# Designing a minibinder against a Streptomyces homing endonuclease domain

A protein surface rich in arginine and lysine poses an awkward chemical problem. Its long, flexible side chains offer salt bridges and hydrogen bonds, but water competes for both, and burying an unpartnered charge is costly. The site here mixed such residues with aromatic and small polar ones, spread over strands, loops and helices. It belonged to a DOD-type homing endonuclease domain-containing protein from an unclassified Streptomyces.

Target sequence, possibly a single domain of the protein: MKALTIRQPHAYLAGVLRGDGWLNNDLCLRVADRDFAETFAAAIRDGYNCTAKVNVDERGYFLVRRHSAGRFEHLRTFKPGSPEEQAAWLRGYFDSEGNAQLTPRRANGARSFSRRVSFYSTNEETLRMADGHLATFGLTTRRCTFKPSKGHLGTLPVHELALRSSKQQYSTFAELVGSSIERKRNTLALIAASYCDDMSAVRREMQARGVATRIARRDAGGAY

Starting minibinder, 63 residues: RRLRRDLDIDFDGDKIRRFRHRGRRYALVRFKNPDGDDKAFLYRFDPRTGQWRFRRVIPNVDD

Backbone model:
Amino acid sequence: MKALTIRQPHAYLAGVLRGDGWLNNDLCLRVADRDFAETFAAAIRDGYNCTAKVNVDERGYFLVRRHSAGRFEHLRTFKPGSPEEQAAWLRGYFDSEGNAQLTPRRANGARSFSRRVSFYSTNEETLRMADGHLATFGLTTRRCTFKPSKGHLGTLPVHELALRSSKQQYSTFAELVGSSIERKRNTLALIAASYCDDMSAVRREMQARGVATRIARRDAGGAY
Amino acid sequence: RRLRRDLDIDFDGDKIRRFRHRGRRYALVRFKNPDGDDKAFLYRFDPRTGQWRFRRVIPNVDD
């Protein structure tokens, strides 16, 4: 499994910081997907001409930690200035907070799929940024807000920014943004392929990938 | 050209499963999406604040 090259590393890293990444004294990422961590480390090396590597922590997570020395502070307020930077930022954010889901279902007695490519956050401003960048590529979205029932958790709402569902929407997103994470990239491909007459082949592939993912997570200690 | 159908939807999220993992308290809250797929939101309890904080979406949640 091989990290993808990021042509706009600063934009990518800024997108990751809006999700799973953090910046304090160090620029950091700690995740269950090795290819995500390897891509993050490579973006640091390419964007700043410095060393960065992936370590495995005691719980099996992949950790990248690079001392700040002030060089990364500009990422906190980074604003993509070109379509290439917007796409890289979206990929970093999608690798972190994004979800691609293809769910078999029945509609009016017929076999079908529920398809979703979406971002989730308690931070509405970040979702507004993502929506603006998606619009650069002609992608349209819808938004939902999810709250627990009163009295259960007392938590902040979670906002969903989802692509409006069509073959063209999903194909454009997969082509122009995509994911550095093989698992997510493969699901994006299955979503595009699911617009076909032979749904049985797509369903078999989904089942095979789902089993493989559960086995890998079990072997890594059930990382959350 | 903004989101046209932003709704403050209070989905039926009463299916809450609490558990512990590596000494931390978690809650999974299941919602039915209007598009017909289920999703679960993972929360972690922060004992310093007494608040449940959103962590991530969990796809393909089994019952």

All structures and changes in binding described here were computational predictions, not experimental observations. A script chose each round's substitutions and applied them to the current lead. The first lead was the starting design, which the model could not place reliably on the target.

## Round 1: H21R

H21R, in the binder's second strand, was predicted to be harmless but no help. The arginine hydrogen-bonded to the backbone of target G221 and lay against G222. The histidine had no dependable position for comparison, and these contacts did not earn the variant the lead.

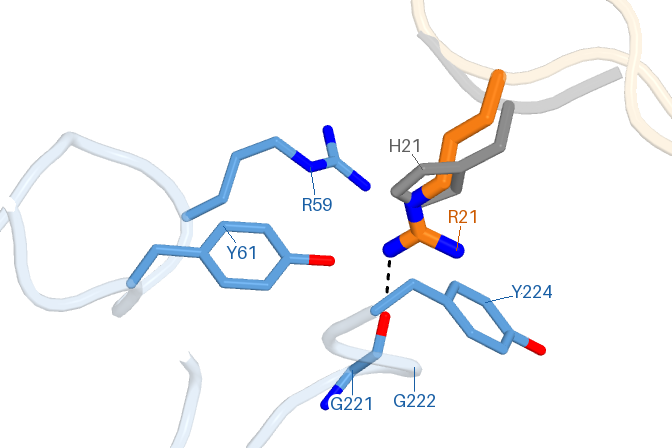
H21R near target R59, Y61, G221, G222 and Y224, with the old binder overlaid on the new pose, the old side chain gray, the new one orange and target residues blue. The close-ups each come from a single predicted structure, whose polar contacts are dashed; a bond that most other predictions lack is treated as absent in the text.

## Round 2: R4Y and L7S

Together, R4Y and L7S scored level with the starting design. One put an aromatic ring in the binder's N-terminal loop, and the other made a first-strand residue small and polar. Docking remained uncertain, so there were no contacts to interpret, and neither was kept.

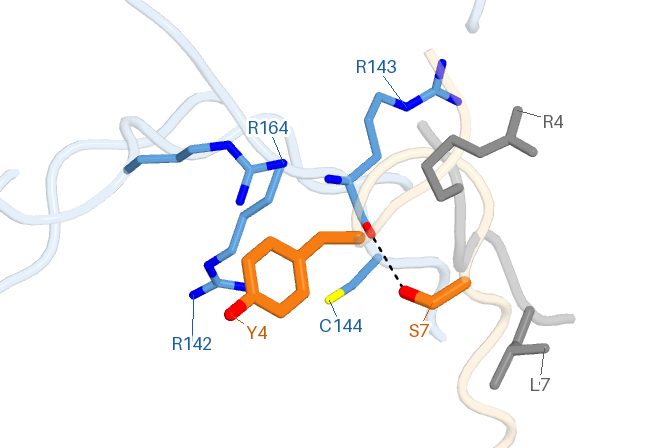
R4Y and L7S near target R142, R143, C144 and R164, with the old binder overlaid on the new pose.

## Round 3: L3T and D6E

With L3T and D6E, the computed outcome was essentially unchanged. A more polar residue and a longer acid in the binder's N-terminal loop still gave no trustworthy placement, and the starting design stayed the lead.

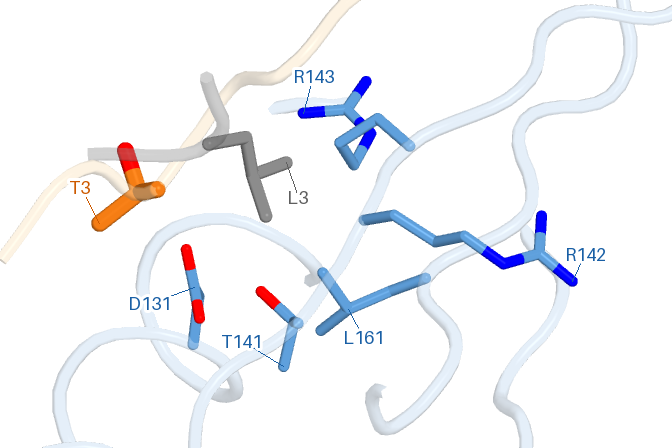
L3T beside target D131, T141, R142, R143 and L161.

## Round 4: D35S

D35S neither helped nor hurt in silico and was set aside. It removed a negative charge from a binder loop, but with both versions lacking a settled position, this said little about the charge's value in a docked design.

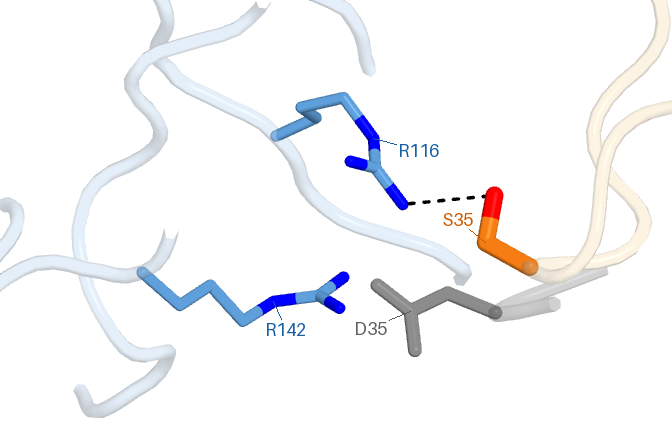
D35S beside target R116 and R142.

## Round 5: D8T and F11L

The modelled interface improved with D8T and F11L, and this variant became the current lead. A defined arrangement emerged, with binder T8 resting against target K147. Binder L11 touched target F146, K147 and P148, while its backbone hydrogen-bonded to the backbone of K147 and to S149.

Both substitutions lay in the binder's first strand, and the backbone bonding suggested pairing with a target strand. Threonine favors strands more than aspartate does, and leucine may have fitted more easily than phenylalanine, but their contributions could not be separated.

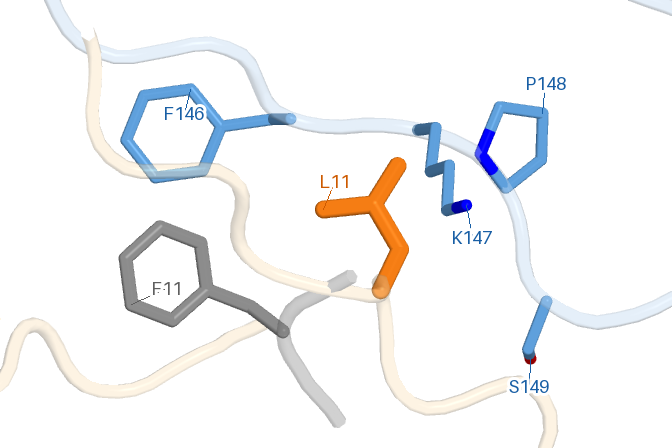
F11L near target F146, K147, P148 and S149, with the old binder overlaid on the new pose.

## Round 6: Y43Q and D63W

Y43Q with D63W underperformed the current lead badly in silico and was discarded. Binder Y43, in the fourth strand, had lain against target L153 and T155, whereas the terminal D63 had no lasting partner. Afterwards the binder could no longer be docked reliably. Losing the tyrosine's broad face was a plausible cause, though the added tryptophan could also have contributed.

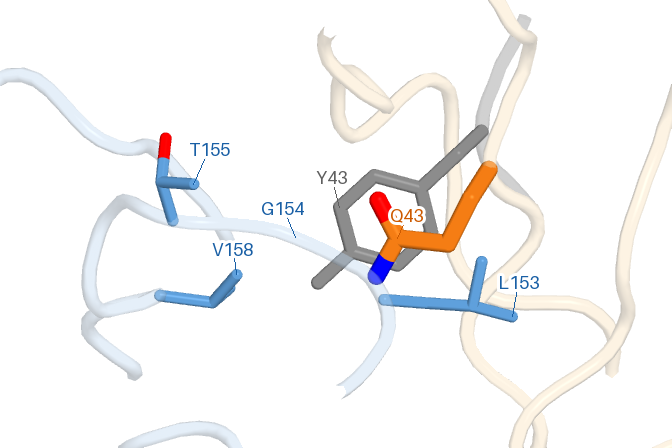
Y43Q beside target L153, G154, T155 and V158.

## Round 7: D37E and Y43K

D37E and Y43K were expected to hurt binding severely, so the lead stood. Binder D37 had formed a salt bridge with target R116, and Y43 had covered target L153 and T155. With a longer acid and a lysine in their places, the placement again became uncertain. Both pairs that replaced Y43 had now fared poorly, pointing to a need for its ring, although neither tested it alone.

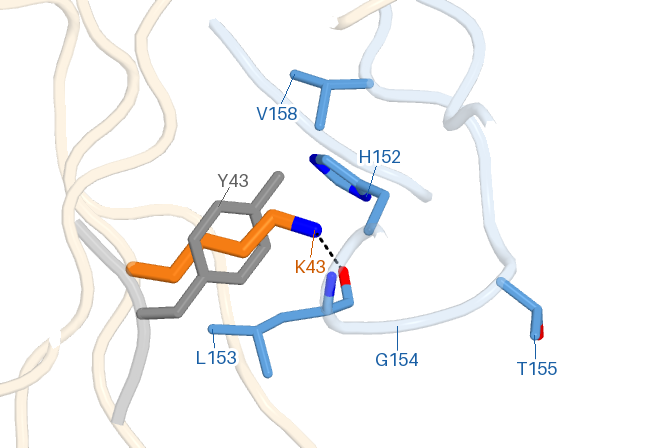
Y43K beside target H152, L153, G154, T155 and V158.

## Round 8: K39Q

K39Q outperformed the current lead by a wide margin in silico and replaced it. In the binder's fourth strand, the lysine had touched target Y120 and formed a salt bridge with E160, but it also sat close to the positive R116. Glutamine instead nestled against target Q101 and hydrogen-bonded to it and Y120.

Elsewhere, binder P34 settled against target R116 and C144, and binder L11 gained backbone pairing with target S149. Salt bridges from binder D35 to target R142 and from binder D37 to target R116 disappeared. Relief of repulsion probably let the binder seat better, outweighing the lost ion pairs.

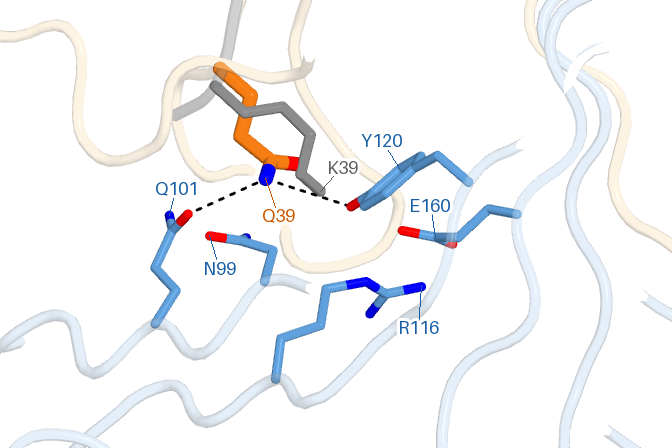
K39Q beside target N99, Q101, R116, Y120 and E160.

## Round 9: R22Q and F54Y

R22Q and F54Y were jointly predicted to be helpful, and both entered the lead. At binder loop position 22, glutamine kept the contact with target R59 but lost a backbone hydrogen bond to it. Removing a positive charge beside that arginine may have been favorable.

In the binder's fifth strand, Y54 retained the phenylalanine's contacts with target T122 and V158, but not Y120. Its hydroxyl had no evident bonding partner, so the contacts did not show which substitution mattered.

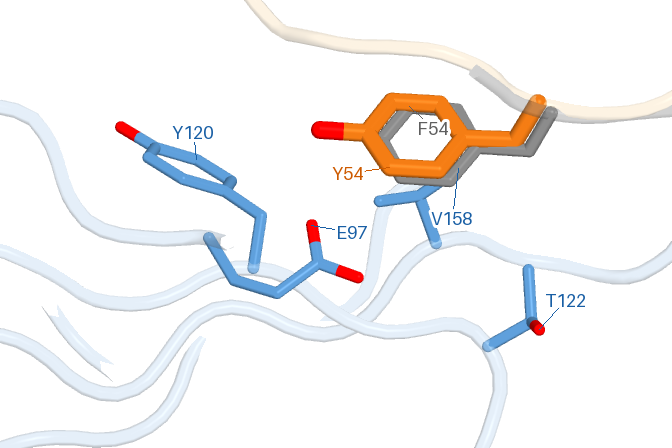
F54Y beside target E97, Y120, T122 and V158.

## Round 10: I16V

I16V scored about even with the current lead and was not adopted. Isoleucine in the binder's second strand had reached target H152 and L153, while the shorter valine reached only L153. The histidine contact therefore seemed dispensable.

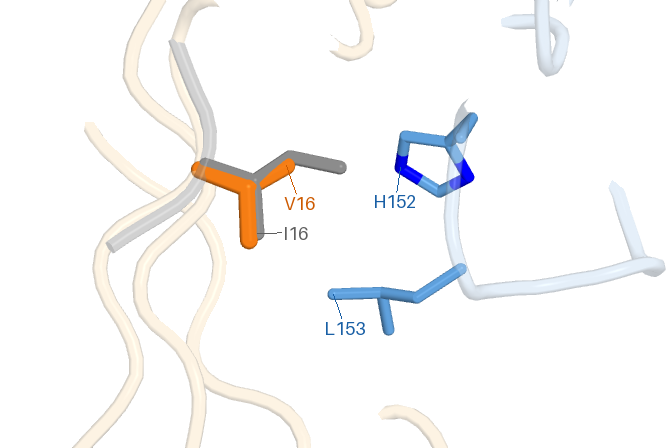
I16V beside target H152 and L153.

## Round 11: I9V and Y54S

Under I9V and Y54S, the modelled interface deteriorated sharply, and the pair was dropped. Binder V9 preserved the backbone pairing with target T145 and K147 and still touched F146, but no longer reached C144. Binder S54 lost the tyrosine's hold on target T122 and V158.

Binder N33 gained contact with target R116, but binder R24, A27 and P34 parted from target R59, L153 and R116, respectively. Shrinking both side chains probably left the interface underfilled despite that intact pairing.

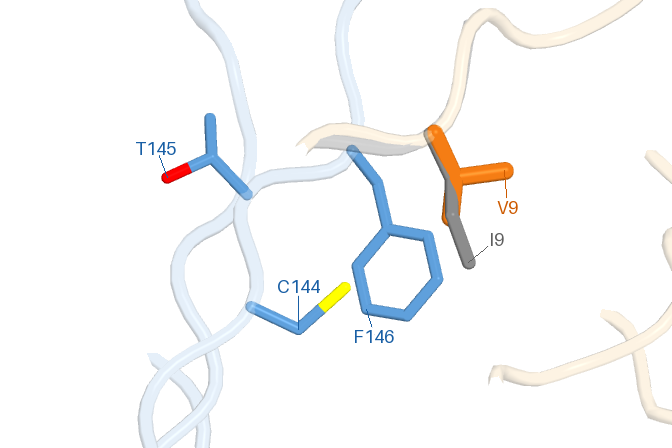
I9V beside target C144, T145 and F146.

## Round 12: R5K and N33L

The variant carrying R5K and N33L scored far below the current lead and went no further. Binder position 5 only grazed target R143 with either side chain. In the third strand, binder N33 had brushed target Q101 and R116, whereas leucine lay against F146.

Binder N60 gained a backbone hydrogen bond to target Q101, but binder L11 lost its side-chain contacts with target F146 and K147 and its backbone pairing with S149. The new leucine may have displaced L11, trading an established anchor for a poorer one.

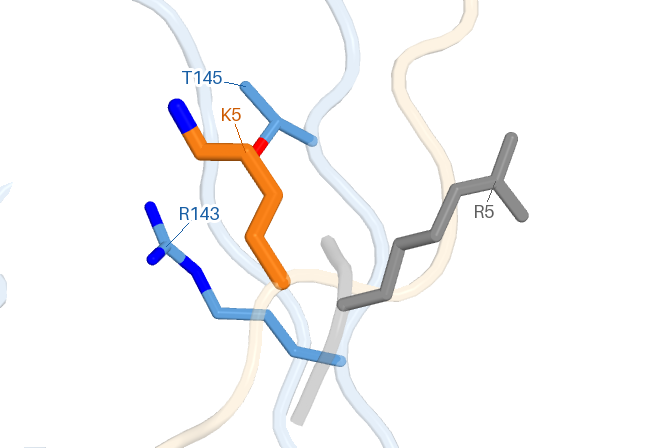
R5K beside target R143 and T145.

## Round 13: R2Y and D35G

R2Y combined with D35G was predicted to be harmful, and neither was retained. Binder Y2 found target R164, where the arginine had had no stable partner. Binder D35, which in this lead formed a salt bridge with target R116, gave way to a glycine whose backbone hydrogen-bonded to target R105.

Binder G13 and N33 gained hydrogen bonds to target S149 and R116, but binder L11, R24 and P34 all lost interactions. The missing charge and a more flexible loop may have outweighed the gains.

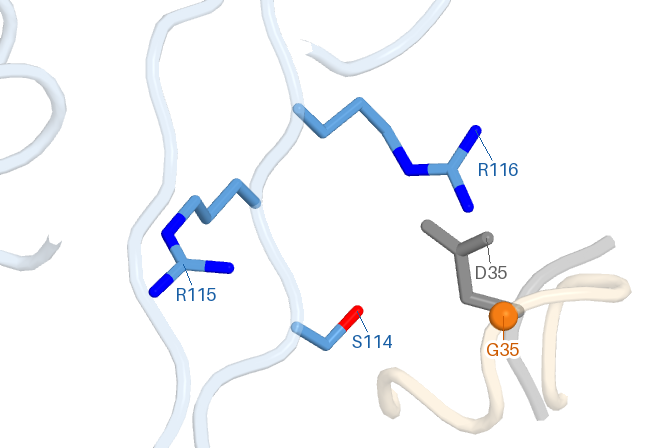
D35G beside target S114, R115 and R116.

## Round 14: D35H and Y54M

D35H and Y54M were expected to hurt a great deal, leaving the lead in place. Binder H35 hydrogen-bonded to target R116 and R142 in place of the salt bridge. Binder M54 kept the contact with target V158 but lost T122.

Although binder Q22 gained a hydrogen bond to the backbone of target G221, binder N60 let go of target Q101, and binder R56 came close to the like-charged target R183. Losing either the acid or the ring could have driven the decline.

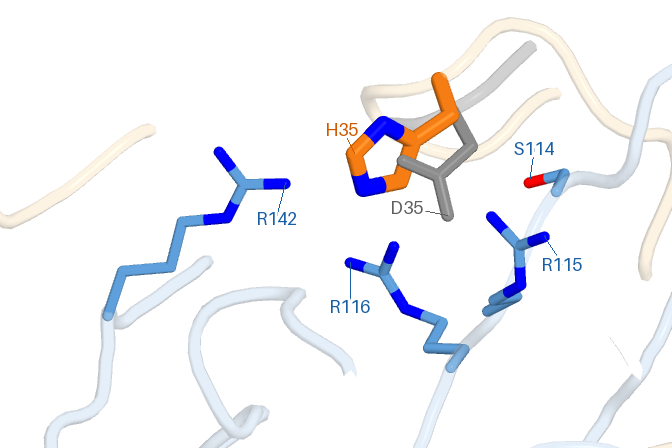
D35H beside target S114, R115, R116 and R142.

## Round 15: R4D and Q39M

The model judged R4D with Q39M harmless but no advance, so neither was carried forward. Binder position 4 stayed clear of the target. Binder M39 touched target Q101 without the glutamine's hydrogen bond. Binder D37 switched its hydrogen bond from target S114 to Q101, while binder R24 and P59 lost contacts. Tolerance of methionine suggested that the gain from K39Q owed more to removing charge than to the amide itself.

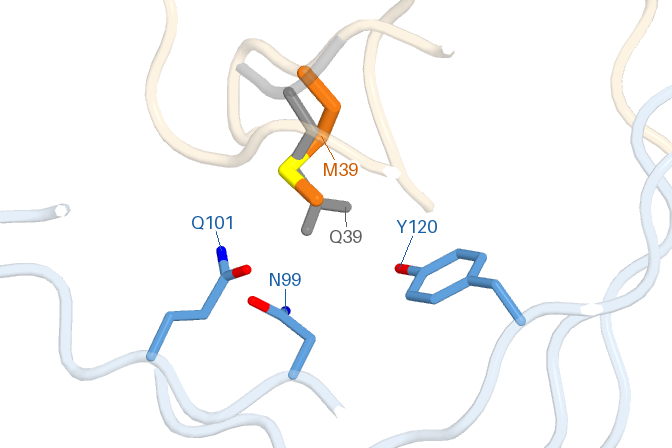
Q39M beside target N99, Q101 and Y120.

## Round 16: W52Y

W52Y left predicted binding about where it was, and the lead kept its tryptophan. Either ring in the binder's fifth strand lay against target L153, so the smaller aromatic apparently sufficed. New contacts from binder D35 to target R116 and from the binder D38 backbone to target Q101 brought no net benefit.

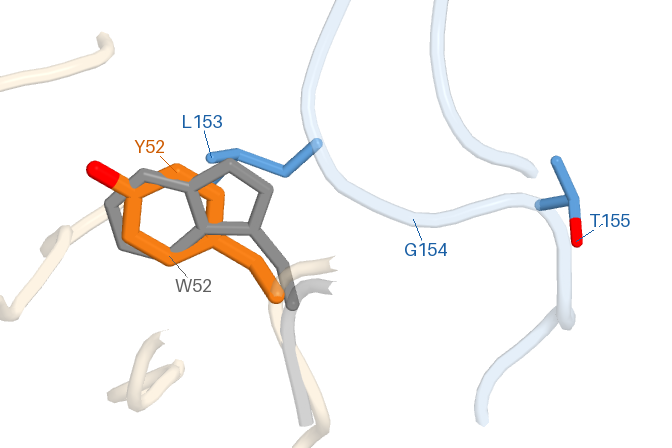
W52Y beside target L153, G154 and T155.

## Round 17: Y54L and R56I

Y54L and R56I, both in the binder's fifth strand, underperformed in silico and were not kept. Leucine touched target V158 but missed T122. Binder R56 had rested on target Y224, whereas isoleucine merely skimmed A220. A new hydrogen bond from binder Y26 to the backbone of target Y224 apparently failed to compensate. Every nonaromatic replacement at position 54 had lost T122 and scored lower, though always alongside another substitution.

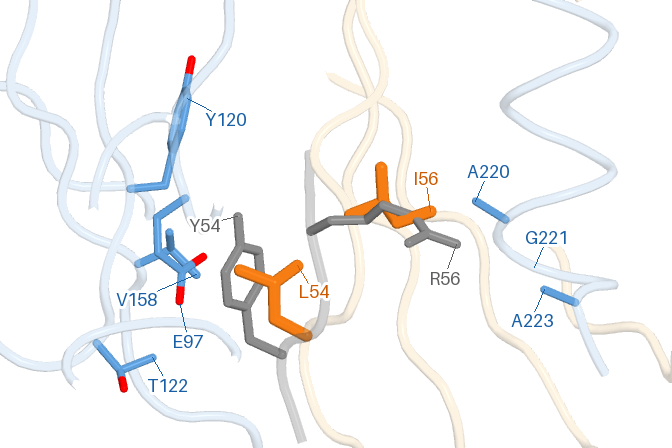
Y54L and R56I beside target E97, Y120, T122, V158, A220, G221 and A223.

## The final design

The best design overall came from round 9 and carried D8T, F11L, R22Q, K39Q and F54Y. It scored far above the starting design, with a confidently modelled interface.

Final sequence: RRLRRDLTIDLDGDKIRRFRHQGRRYALVRFKNPDGDDQAFLYRFDPRTGQWRYRRVIPNVDD

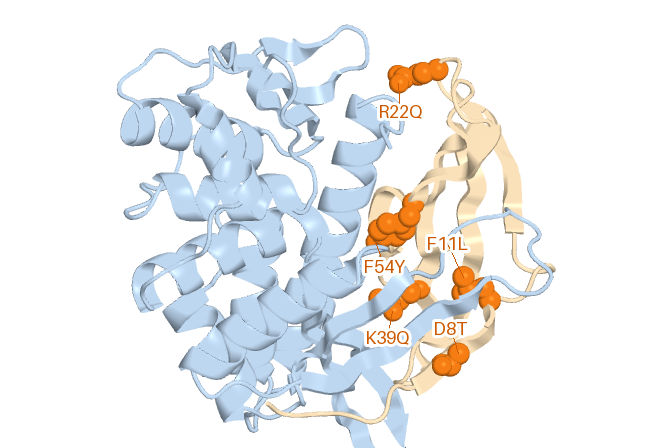
The final complex, with the target pale blue, the binder pale orange and side chains that differ from the start as orange spheres.

## What this target wants from a binder

The predictions favored a binder strand running along target R143 to S149, with backbone hydrogen bonds from binder L7, I9 and L11 and strand-friendly threonine at position 8. Hydrophobic binder residues I9, L11, F31 and F41 gathered around target F146.

They also favored aromatics at binder position 43, against target L153 and T155, and at 54, spanning target T122 and V158, although this evidence came from paired substitutions. Target L153 accepted isoleucine or valine at binder position 16 and tryptophan or tyrosine at 52. Target Y224 was surrounded by binder F19, H21, Y26, L42 and R56.

The clearest preference was for an uncharged side chain at binder position 39, beside target Q101, to which binder N60 also hydrogen-bonded. More tentatively, the model preferred aspartate at binder position 35, facing target R116, and a neutral residue at 22, beside target R59.

Above all, the predictions argued against lysine at binder position 39. They also cautioned against removing the rings at 43 and 54, or adding bulk at 33 that could crowd L11 away from target F146.